Side-chain replacements in a minibinder against a transposase domain

The target is a transposase IS200-like domain-containing protein from Planctomycetota.

Target sequence: MRLQDDPIAFFLTWTCYGTWMPGDDRGWTKWHCGDQVPQPRLADWCRDKMVDSAVLLLPEQRTMIESVVREHCEKRCWCLHAVNCRTNHCHVVVTAPNYDGEQVRDQLKSWGKRRMKERERQLGVAEECVRDRWWTRKGSVRYLFDEDSLSAATTYASEAQDVGGSSANSL

Starting binder sequence: MKRFFKELARWMMRRNAHLIGPKYKGMSDEELEEKLKKDPKLKKELEEQVKKQFPKNKRMQRIFFKFLEEL

Folding the sequences together gives this model.
Amino acid sequence: MRLQDDPIAFFLTWTCYGTWMPGDDRGWTKWHCGDQVPQPRLADWCRDKMVDSAVLLLPEQRTMIESVVREHCEKRCWCLHAVNCRTNHCHVVVTAPNYDGEQVRDQLKSWGKRRMKERERQLGVAEECVRDRWWTRKGSVRYLFDEDSLSAATTYASEAQDVGGSSANSL
Amino acid sequence: MKRFFKELARWMMRRNAHLIGPKYKGMSDEELEEKLKKDPKLKKELEEQVKKQFPKNKRMQRIFFKFLEEL
């Protein structure tokens, strides 16, 4: 049995469906799999479903995802250190003792997907057209064991654009 | 105590504010800390509760105990 140390927090990352990693030169396409789709008999079906398959989050959707994360952490009594939802991925730093980081990540992803589906229904999208795939499978979990790693992860997750940084005069 | 550990300890304190009584509900961190400075029984009760909540996470316990000691 290896030495098991309970972490003080998790750094979670997951990506939107259809997101390309840095260095992936396939680019963003309407067809999920790039320009070479070798299945003409499925082309019409794939185009209809694939038009909504690549997920790029609008600013209001990013706010809604961040709100879902905050709400779920409050319900579970988890300590949320940072959440940052970008156009194509989300970072979360959270303390959730007695849970595996994968469980925490998967719960947050599931609630985010649920909220996005609810929004589409509220906007009048027919049930058969409500988007089902929002995220790639899984994502990453990094276990944090000390203050330096917690601080670094929280700072990194909060590394959205600093648009002013004039907080020297605010208290 | 450094900022992130202090905030984590404050989170553990807030998580247990109901043990202090209904009149502590809604108090700020500073108000709760003031009450704890003056009441060793409450400190001990919170220490026991944190041990109970995180029995296998000695890091979390140590963070909280040090926070209370430094109040």

Every structure and outcome described here is a computational prediction, not a measurement.

The first mutant applies p.Leu8Ile + p.Arg15Gln + p.Ile63Ala to the starting binder, which is the template until a mutant improves on it. In the binder's first helix, Leu8 rests against target Cys79 and Thr95, and Arg15 hydrogen-bonds to the backbone of target Cys77. Ile63, in its fourth helix, grazes target Ile8. The calculation strongly disfavors the mutant and finds no reliable binding arrangement. Altered hydrophobic packing may contribute, but the three effects cannot be separated.

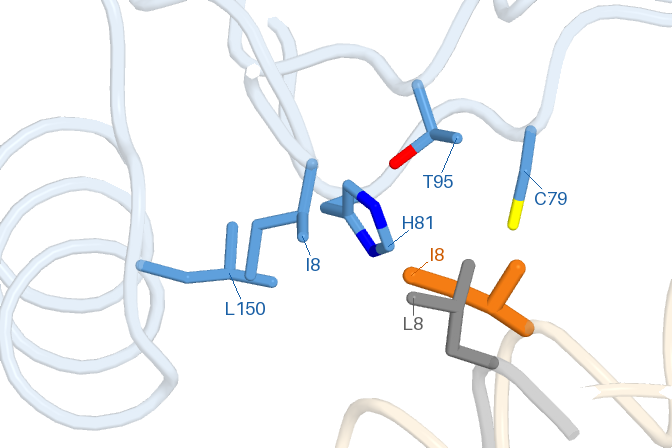
The site of p.Leu8Ile, with the old side chain gray, the new one orange, and target Ile8, Cys79, His81, Thr95 and Leu150 blue. These views use one predicted model apiece and draw its polar contacts as dashes; the text counts only contacts that most of the models share.

Mutant p.Lys56Gln + p.Asn57Asp alters the loop before the fourth helix. Lys56 brushes target Asp6, while Asn57 lies against that aspartate and hydrogen-bonds to the backbone of target Pro7. This pair is heavily disfavored, with no dependable complex predicted. Removing a positive charge and adding a negative one beside an aspartate plausibly causes repulsion.

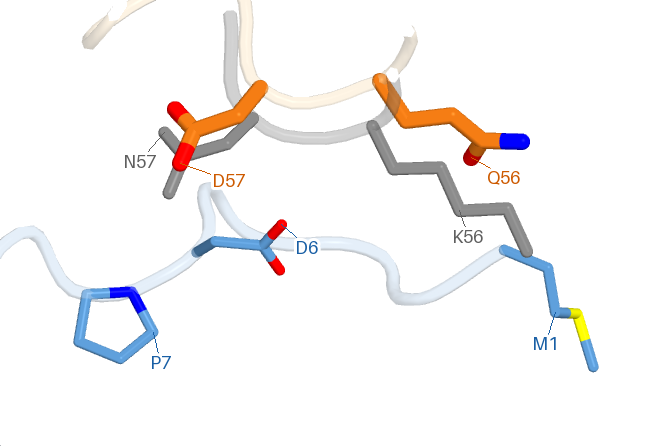
Replacements p.Lys56Gln + p.Asn57Asp near target Met1, Asp6 and Pro7.

In p.Arg3Glu + p.Leu8Ala + p.Phe54Leu, binder Leu8 changes along with Arg3, whose backbone hydrogen-bonds to target Glu147, and loop residue Phe54, which covers target Pro97. The mutant is disfavored by a wide margin, and its placement is uncertain. Smaller hydrophobic side chains and an added acid near Glu147 are both possible causes.

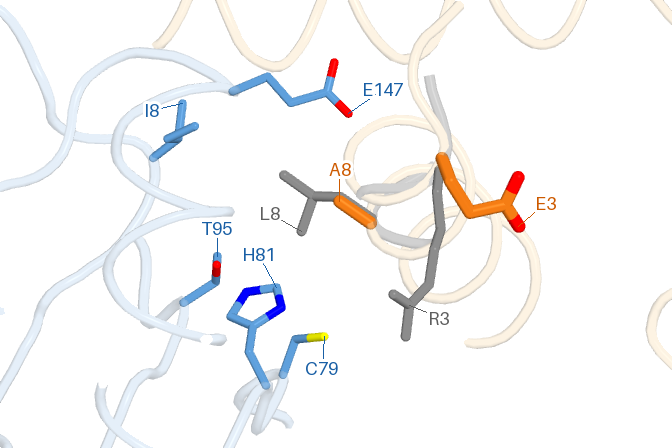
Replacements p.Arg3Glu + p.Leu8Ala, overlaid on the template's pose, with target Ile8, Cys79, His81, Thr95 and Glu147.

Next comes p.Phe4Asn + p.Arg59Lys. Phe4, early in the first helix, lies along a target helix at Glu147, Leu150, Ser151 and Thr154. Arg59, in the fourth, forms a salt bridge with target Asp5, touches target Ile8 and hydrogen-bonds to the backbones of target Asp6 and Phe145. The calculation disfavors the pair, so the template stays. Asn4 hydrogen-bonds to Ser151 but gives up Glu147 and Thr154, and Lys59 retains only target Ile8 and Phe145. Either loss could explain the result.

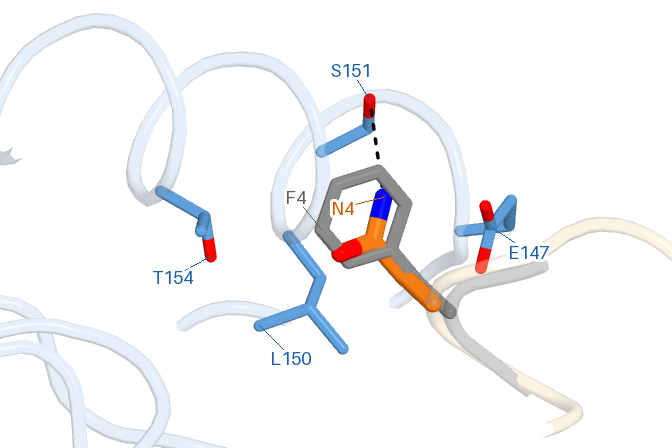
Replacement p.Phe4Asn beside target Glu147, Leu150, Ser151 and Thr154.

The single replacement p.Phe5Tyr adds a hydroxyl to a first-helix ring that contacts target Ile8, Asp146 and Glu147. It is favored, and the mutant becomes the template. Tyr5 preserves those contacts and adds a hydrogen bond to the Glu147 backbone, a likely source of the gain. Elsewhere, binder Lys2 gains a salt bridge to target Asp148 and binder Leu8 reaches target Ile8 and His81, although binder Arg3 loses its backbone hydrogen bond.

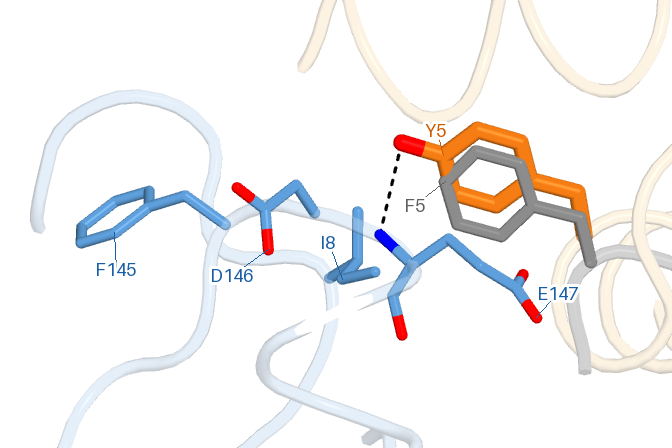
Replacement p.Phe5Tyr among target Ile8, Phe145, Asp146 and Glu147.

With p.Ile63Phe, an aromatic ring replaces a fourth-helix side chain that only skims target Ile8. The calculation strongly disfavors it and cannot place the binder reliably. So light a contact does not explain the result; perhaps the ring crowds the interface or the binder's own core.

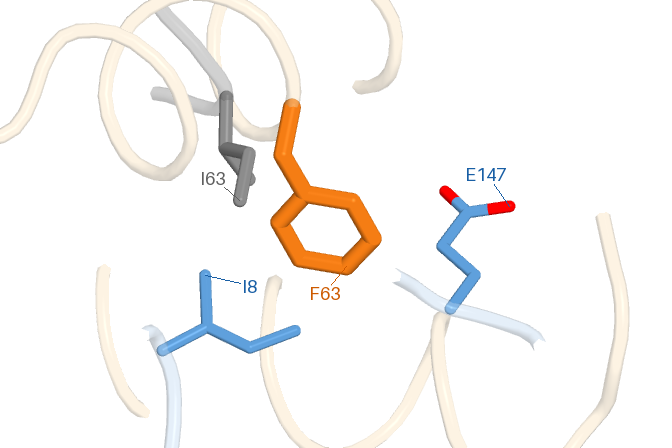
Replacement p.Ile63Phe with target Ile8 and Glu147.

Mutant p.Trp11Tyr + p.Arg15Lys + p.Arg59Asn changes the first-helix tryptophan that spans target Trp78, Cys79, Thr95 and Pro97, plus the arginines bonded to the target backbone at Cys77, Asp6 and Phe145. It is sharply disfavored and yields no trustworthy complex. All three side chains become smaller, so several contacts may fall out of reach together.

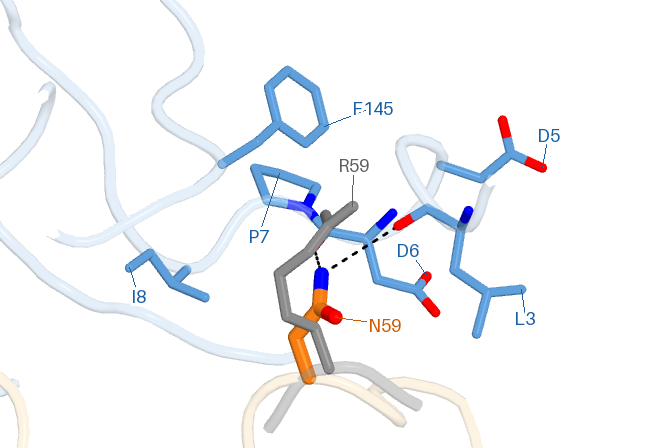
Replacement p.Arg59Asn near target Asp5, Asp6, Ile8 and Phe145.

In p.Phe4Tyr + p.Asn57Gln, the ring lying along the target helix gains a hydroxyl, and the loop amide touching target Asp6 and Pro7 is lengthened. The calculation favors this mutant, and both replacements join Tyr5 in the template. Tyr4 keeps the contacts of phenylalanine, whereas Gln57 moves to target Pro97. Binder Trp11 loses touch with target Thr95, and binder Arg59 loses its hydrogen bond to target Phe145. These contacts do not readily explain the gain, and neither replacement can be credited alone.

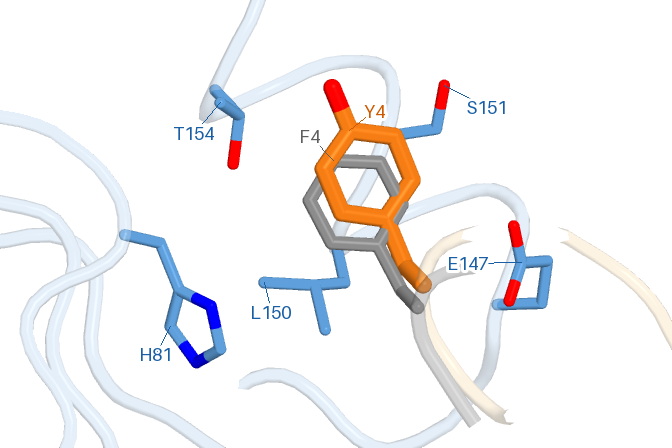
Replacement p.Phe4Tyr alongside target His81, Glu147, Leu150, Ser151 and Thr154.

The next mutant is p.Leu8Ile + p.Lys58Asn + p.Arg59Leu. Binder Leu8 now touches target Ile8, His81 and Thr95. In the fourth helix, the backbones of Lys58 and Arg59 hydrogen-bond to target Asp6, with which Arg59 also forms a salt bridge. The combination is disfavored. The new isoleucine misses Thr95, and Asn58 and Leu59 lose the bonds to Asp6. These losses seem to outweigh gains elsewhere, including a hydrogen bond from binder Glu7 to target His81.

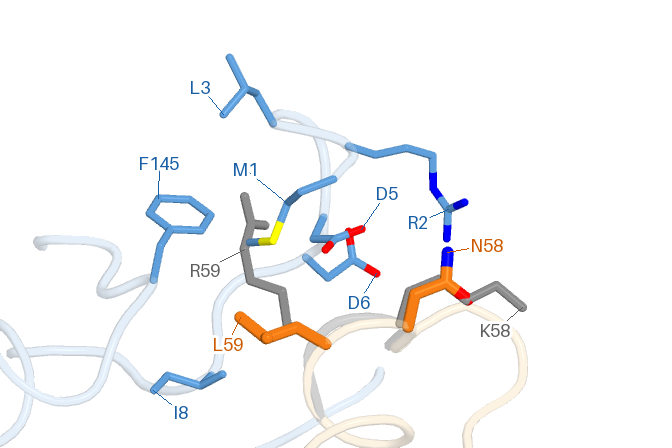
Replacements p.Lys58Asn + p.Arg59Leu near target Asp5, Asp6, Ile8 and Phe145.

Mutant p.Arg15Val + p.Leu36Val + p.Met60Leu involves three helices. Arg15 bonds to the backbone of target Cys77, Leu36 in the second helix has no lasting target contact, and Met60 in the fourth sits against target Ile8, Thr95 and Pro97. Favored by the calculation, this mutant becomes the template. Leu60 keeps the partners of methionine, neither valine steadily touches the target, and binder Trp11 regains Thr95. The Arg15 bond is evidently dispensable here. The less flexible leucine may suit this largely nonpolar patch, though its effect is not isolated.

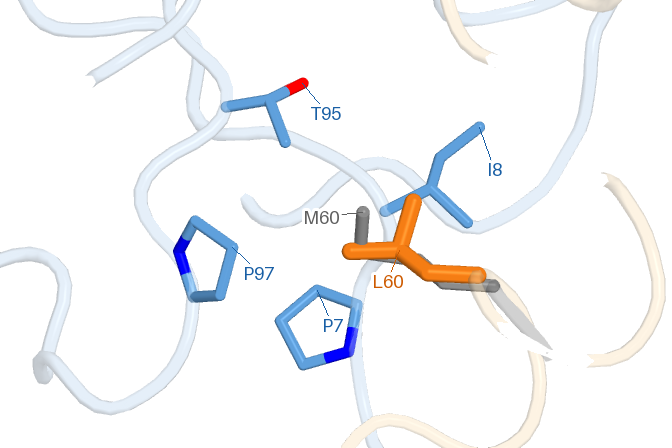
Replacement p.Met60Leu facing target Pro7, Ile8, Thr95 and Pro97.

Near the binder's amino terminus, p.Lys2Arg replaces a lysine that leans on target Glu147 and pairs with target Asp148. The calculation is essentially indifferent, and the template keeps lysine. Arg2 forms salt bridges with both acids, while binder Leu8 loses target His81. An extra salt bridge may be worth little where water competes for the charges.

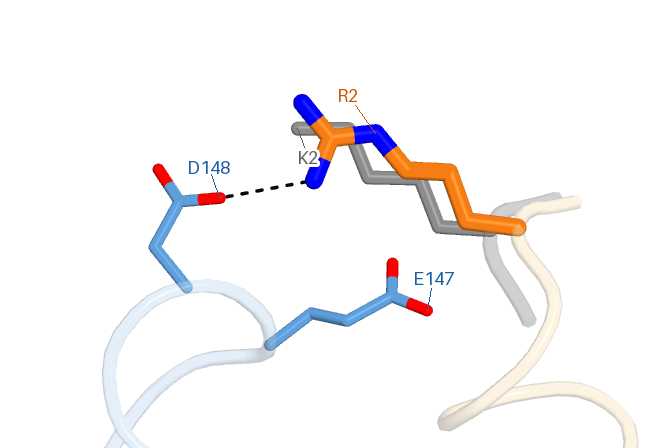
Replacement p.Lys2Arg beside target Glu147 and Asp148.

That replacement returns in p.Lys2Arg + p.Arg59Lys + p.Ile63Thr. In the template, Arg59 contacts target Asp6, Ile8 and Phe145, and Ile63 just reaches target Ile8. The mutant is disfavored. Lys59 hydrogen-bonds to the backbone of Phe145 instead of that of Asp6, Thr63 makes no persistent target contact, and binder Tyr5 loses target Asp146. Since p.Lys2Arg alone is neutral, the cost probably lies in the fourth helix.

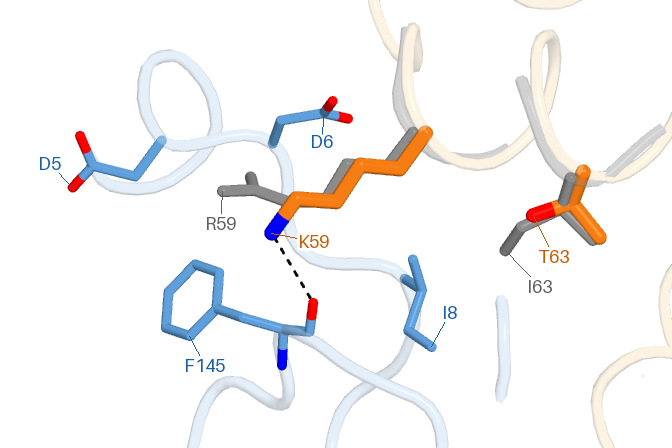
Replacements p.Arg59Lys + p.Ile63Thr with target Asp5, Asp6, Ile8 and Phe145.

Mutant p.Ala9Gly + p.Val50Phe changes residues of the first and third helices that lack stable target contacts. The calculation disfavors it. Neither new residue engages the target, and binder Phe54 even gains a contact with target Asn98, so the interface offers no explanation. Glycine may destabilize its helix, or phenylalanine may strain the fold.

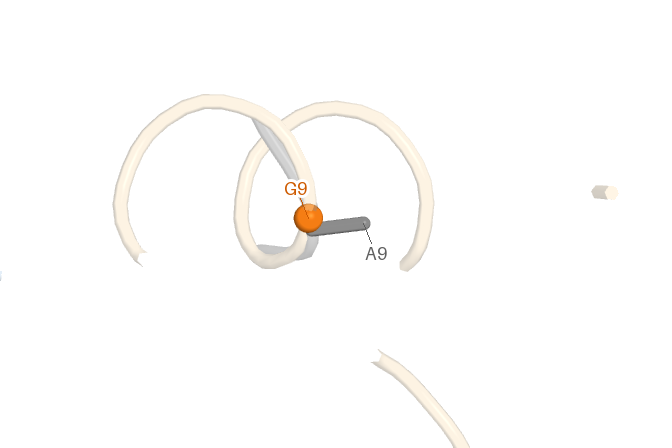
Replacement p.Ala9Gly, with no target residue near enough to be drawn.

At the start of the first helix, p.Arg3Lys exchanges a residue now only in glancing contact with target Glu147. It is neither appreciably favored nor disfavored, and Arg3 stays. Lysine keeps both the charge and the marginal contact, which probably accounts for the tolerance.

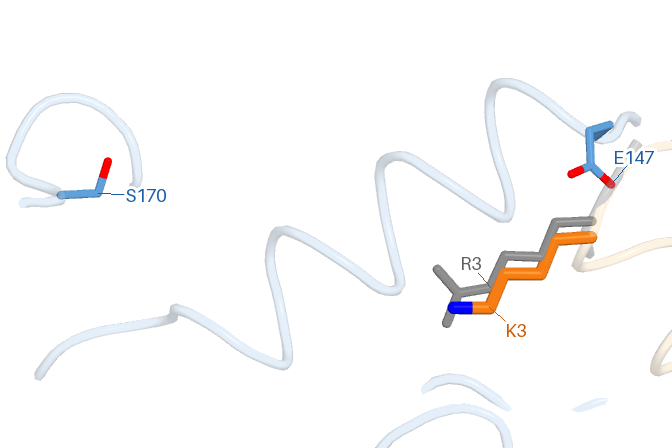
Replacement p.Arg3Lys with target Glu147 and Ser170.

Mutant p.Arg3Lys + p.Leu8Lys + p.Arg59Tyr combines that exchange with replacements of Leu8, now against target His81, Thr95 and Leu150, and of Arg59, bonded to target Asp6. It is strongly disfavored, and no credible binding mode emerges. With p.Arg3Lys neutral alone, suspicion falls on a charge in the leucine's nonpolar site, the loss of arginine's hydrogen bonding at position 59, or both.

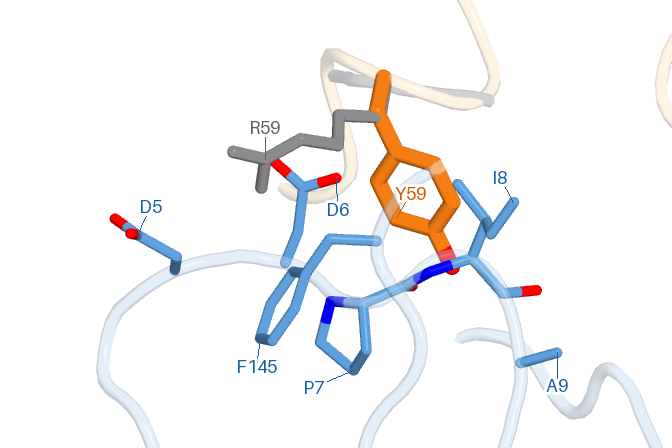
Replacement p.Arg59Tyr, overlaid on the template's pose, near target Asp5, Asp6, Ile8 and Phe145.

In p.Tyr4Phe + p.Tyr5Phe + p.Trp11Tyr, both rings beside target Glu147 lose their hydroxyls, and the ring system over target Trp78, Cys79, Thr95 and Pro97 shrinks. The calculation disfavors this heavily and leaves the binder's position unresolved. The starting binder is modelled in a complex with both phenylalanines, so p.Trp11Tyr is the leading suspect, although it is not tested alone.

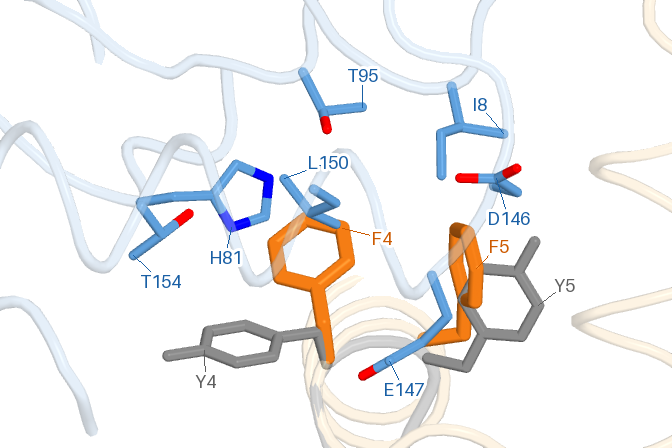
Replacements p.Tyr4Phe + p.Tyr5Phe, overlaid on the template's pose, with target Ile8, Asp146, Glu147, Leu150 and Thr154.

Mutant p.Tyr5Phe + p.Gln57Asn + p.Arg59Ala replaces the tyrosine bonded to the backbone of target Glu147, the glutamine on target Pro97 and the arginine spanning target Asp6, Ile8 and Phe145. It is disfavored by a large margin. Phe5 keeps its packing without the hydroxyl's bond, Asn57 returns to the backbone of target Pro7, and Ala59 scarcely reaches target Asp5 and Ile8. Binder Lys58 also loses its bond to Asp6. Truncating the arginine probably compounds the reversal of earlier replacements.

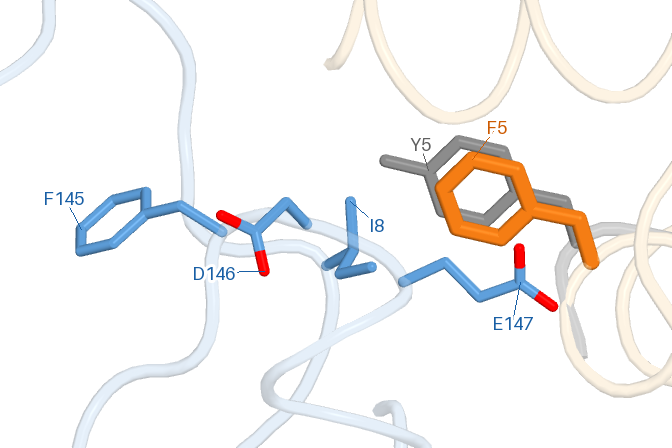
Replacement p.Tyr5Phe among target Ile8, Phe145, Asp146 and Glu147.

The best design overall carries p.Phe4Tyr + p.Phe5Tyr + p.Arg15Val + p.Leu36Val + p.Asn57Gln + p.Met60Leu. The calculation strongly favors it over the starting binder and predicts its interface with confidence.

Final binder sequence: MKRYYKELARWMMRVNAHLIGPKYKGMSDEELEEKVKKDPKLKKELEEQVKKQFPKQKRLQRIFFKFLEEL

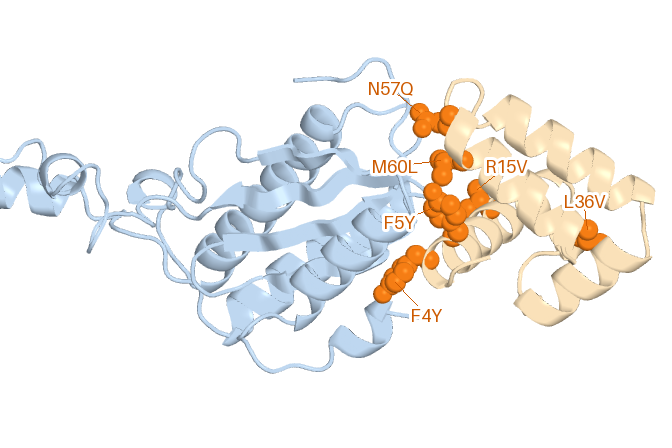
The final complex, with the target pale blue, the binder pale orange and side chains that differ from the start shown as orange spheres.

Against this target, the predictions favor a first helix with an aromatic and hydrophobic face: Tyr4 along the target helix from Glu147 to Thr154, Tyr5 bonded to the Glu147 backbone, Leu8 against target His81, Thr95 and Leu150, and a broad Trp11 over target Trp78, Cys79, Thr95 and Pro97. Only the benefit of Tyr5 is shown in isolation. On the other side of the interface, they favor Phe54 and a neutral Gln57 at target Pro97, a nonpolar Leu60 over target Ile8, Thr95 and Pro97, and Arg59 reaching from target Asp6 to Phe145. Lysine and arginine serve about equally at binder positions 2 and 3, near the target's acidic residues.

The predictions argue against replacing binder Leu8, Trp11 or Arg59, since every mutant that does so is disfavored, though always with other replacements present. They also discourage phenylalanine at binder position 63 and, less certainly, added negative charge near the target's acids and replacements that may disturb the binder's own fold.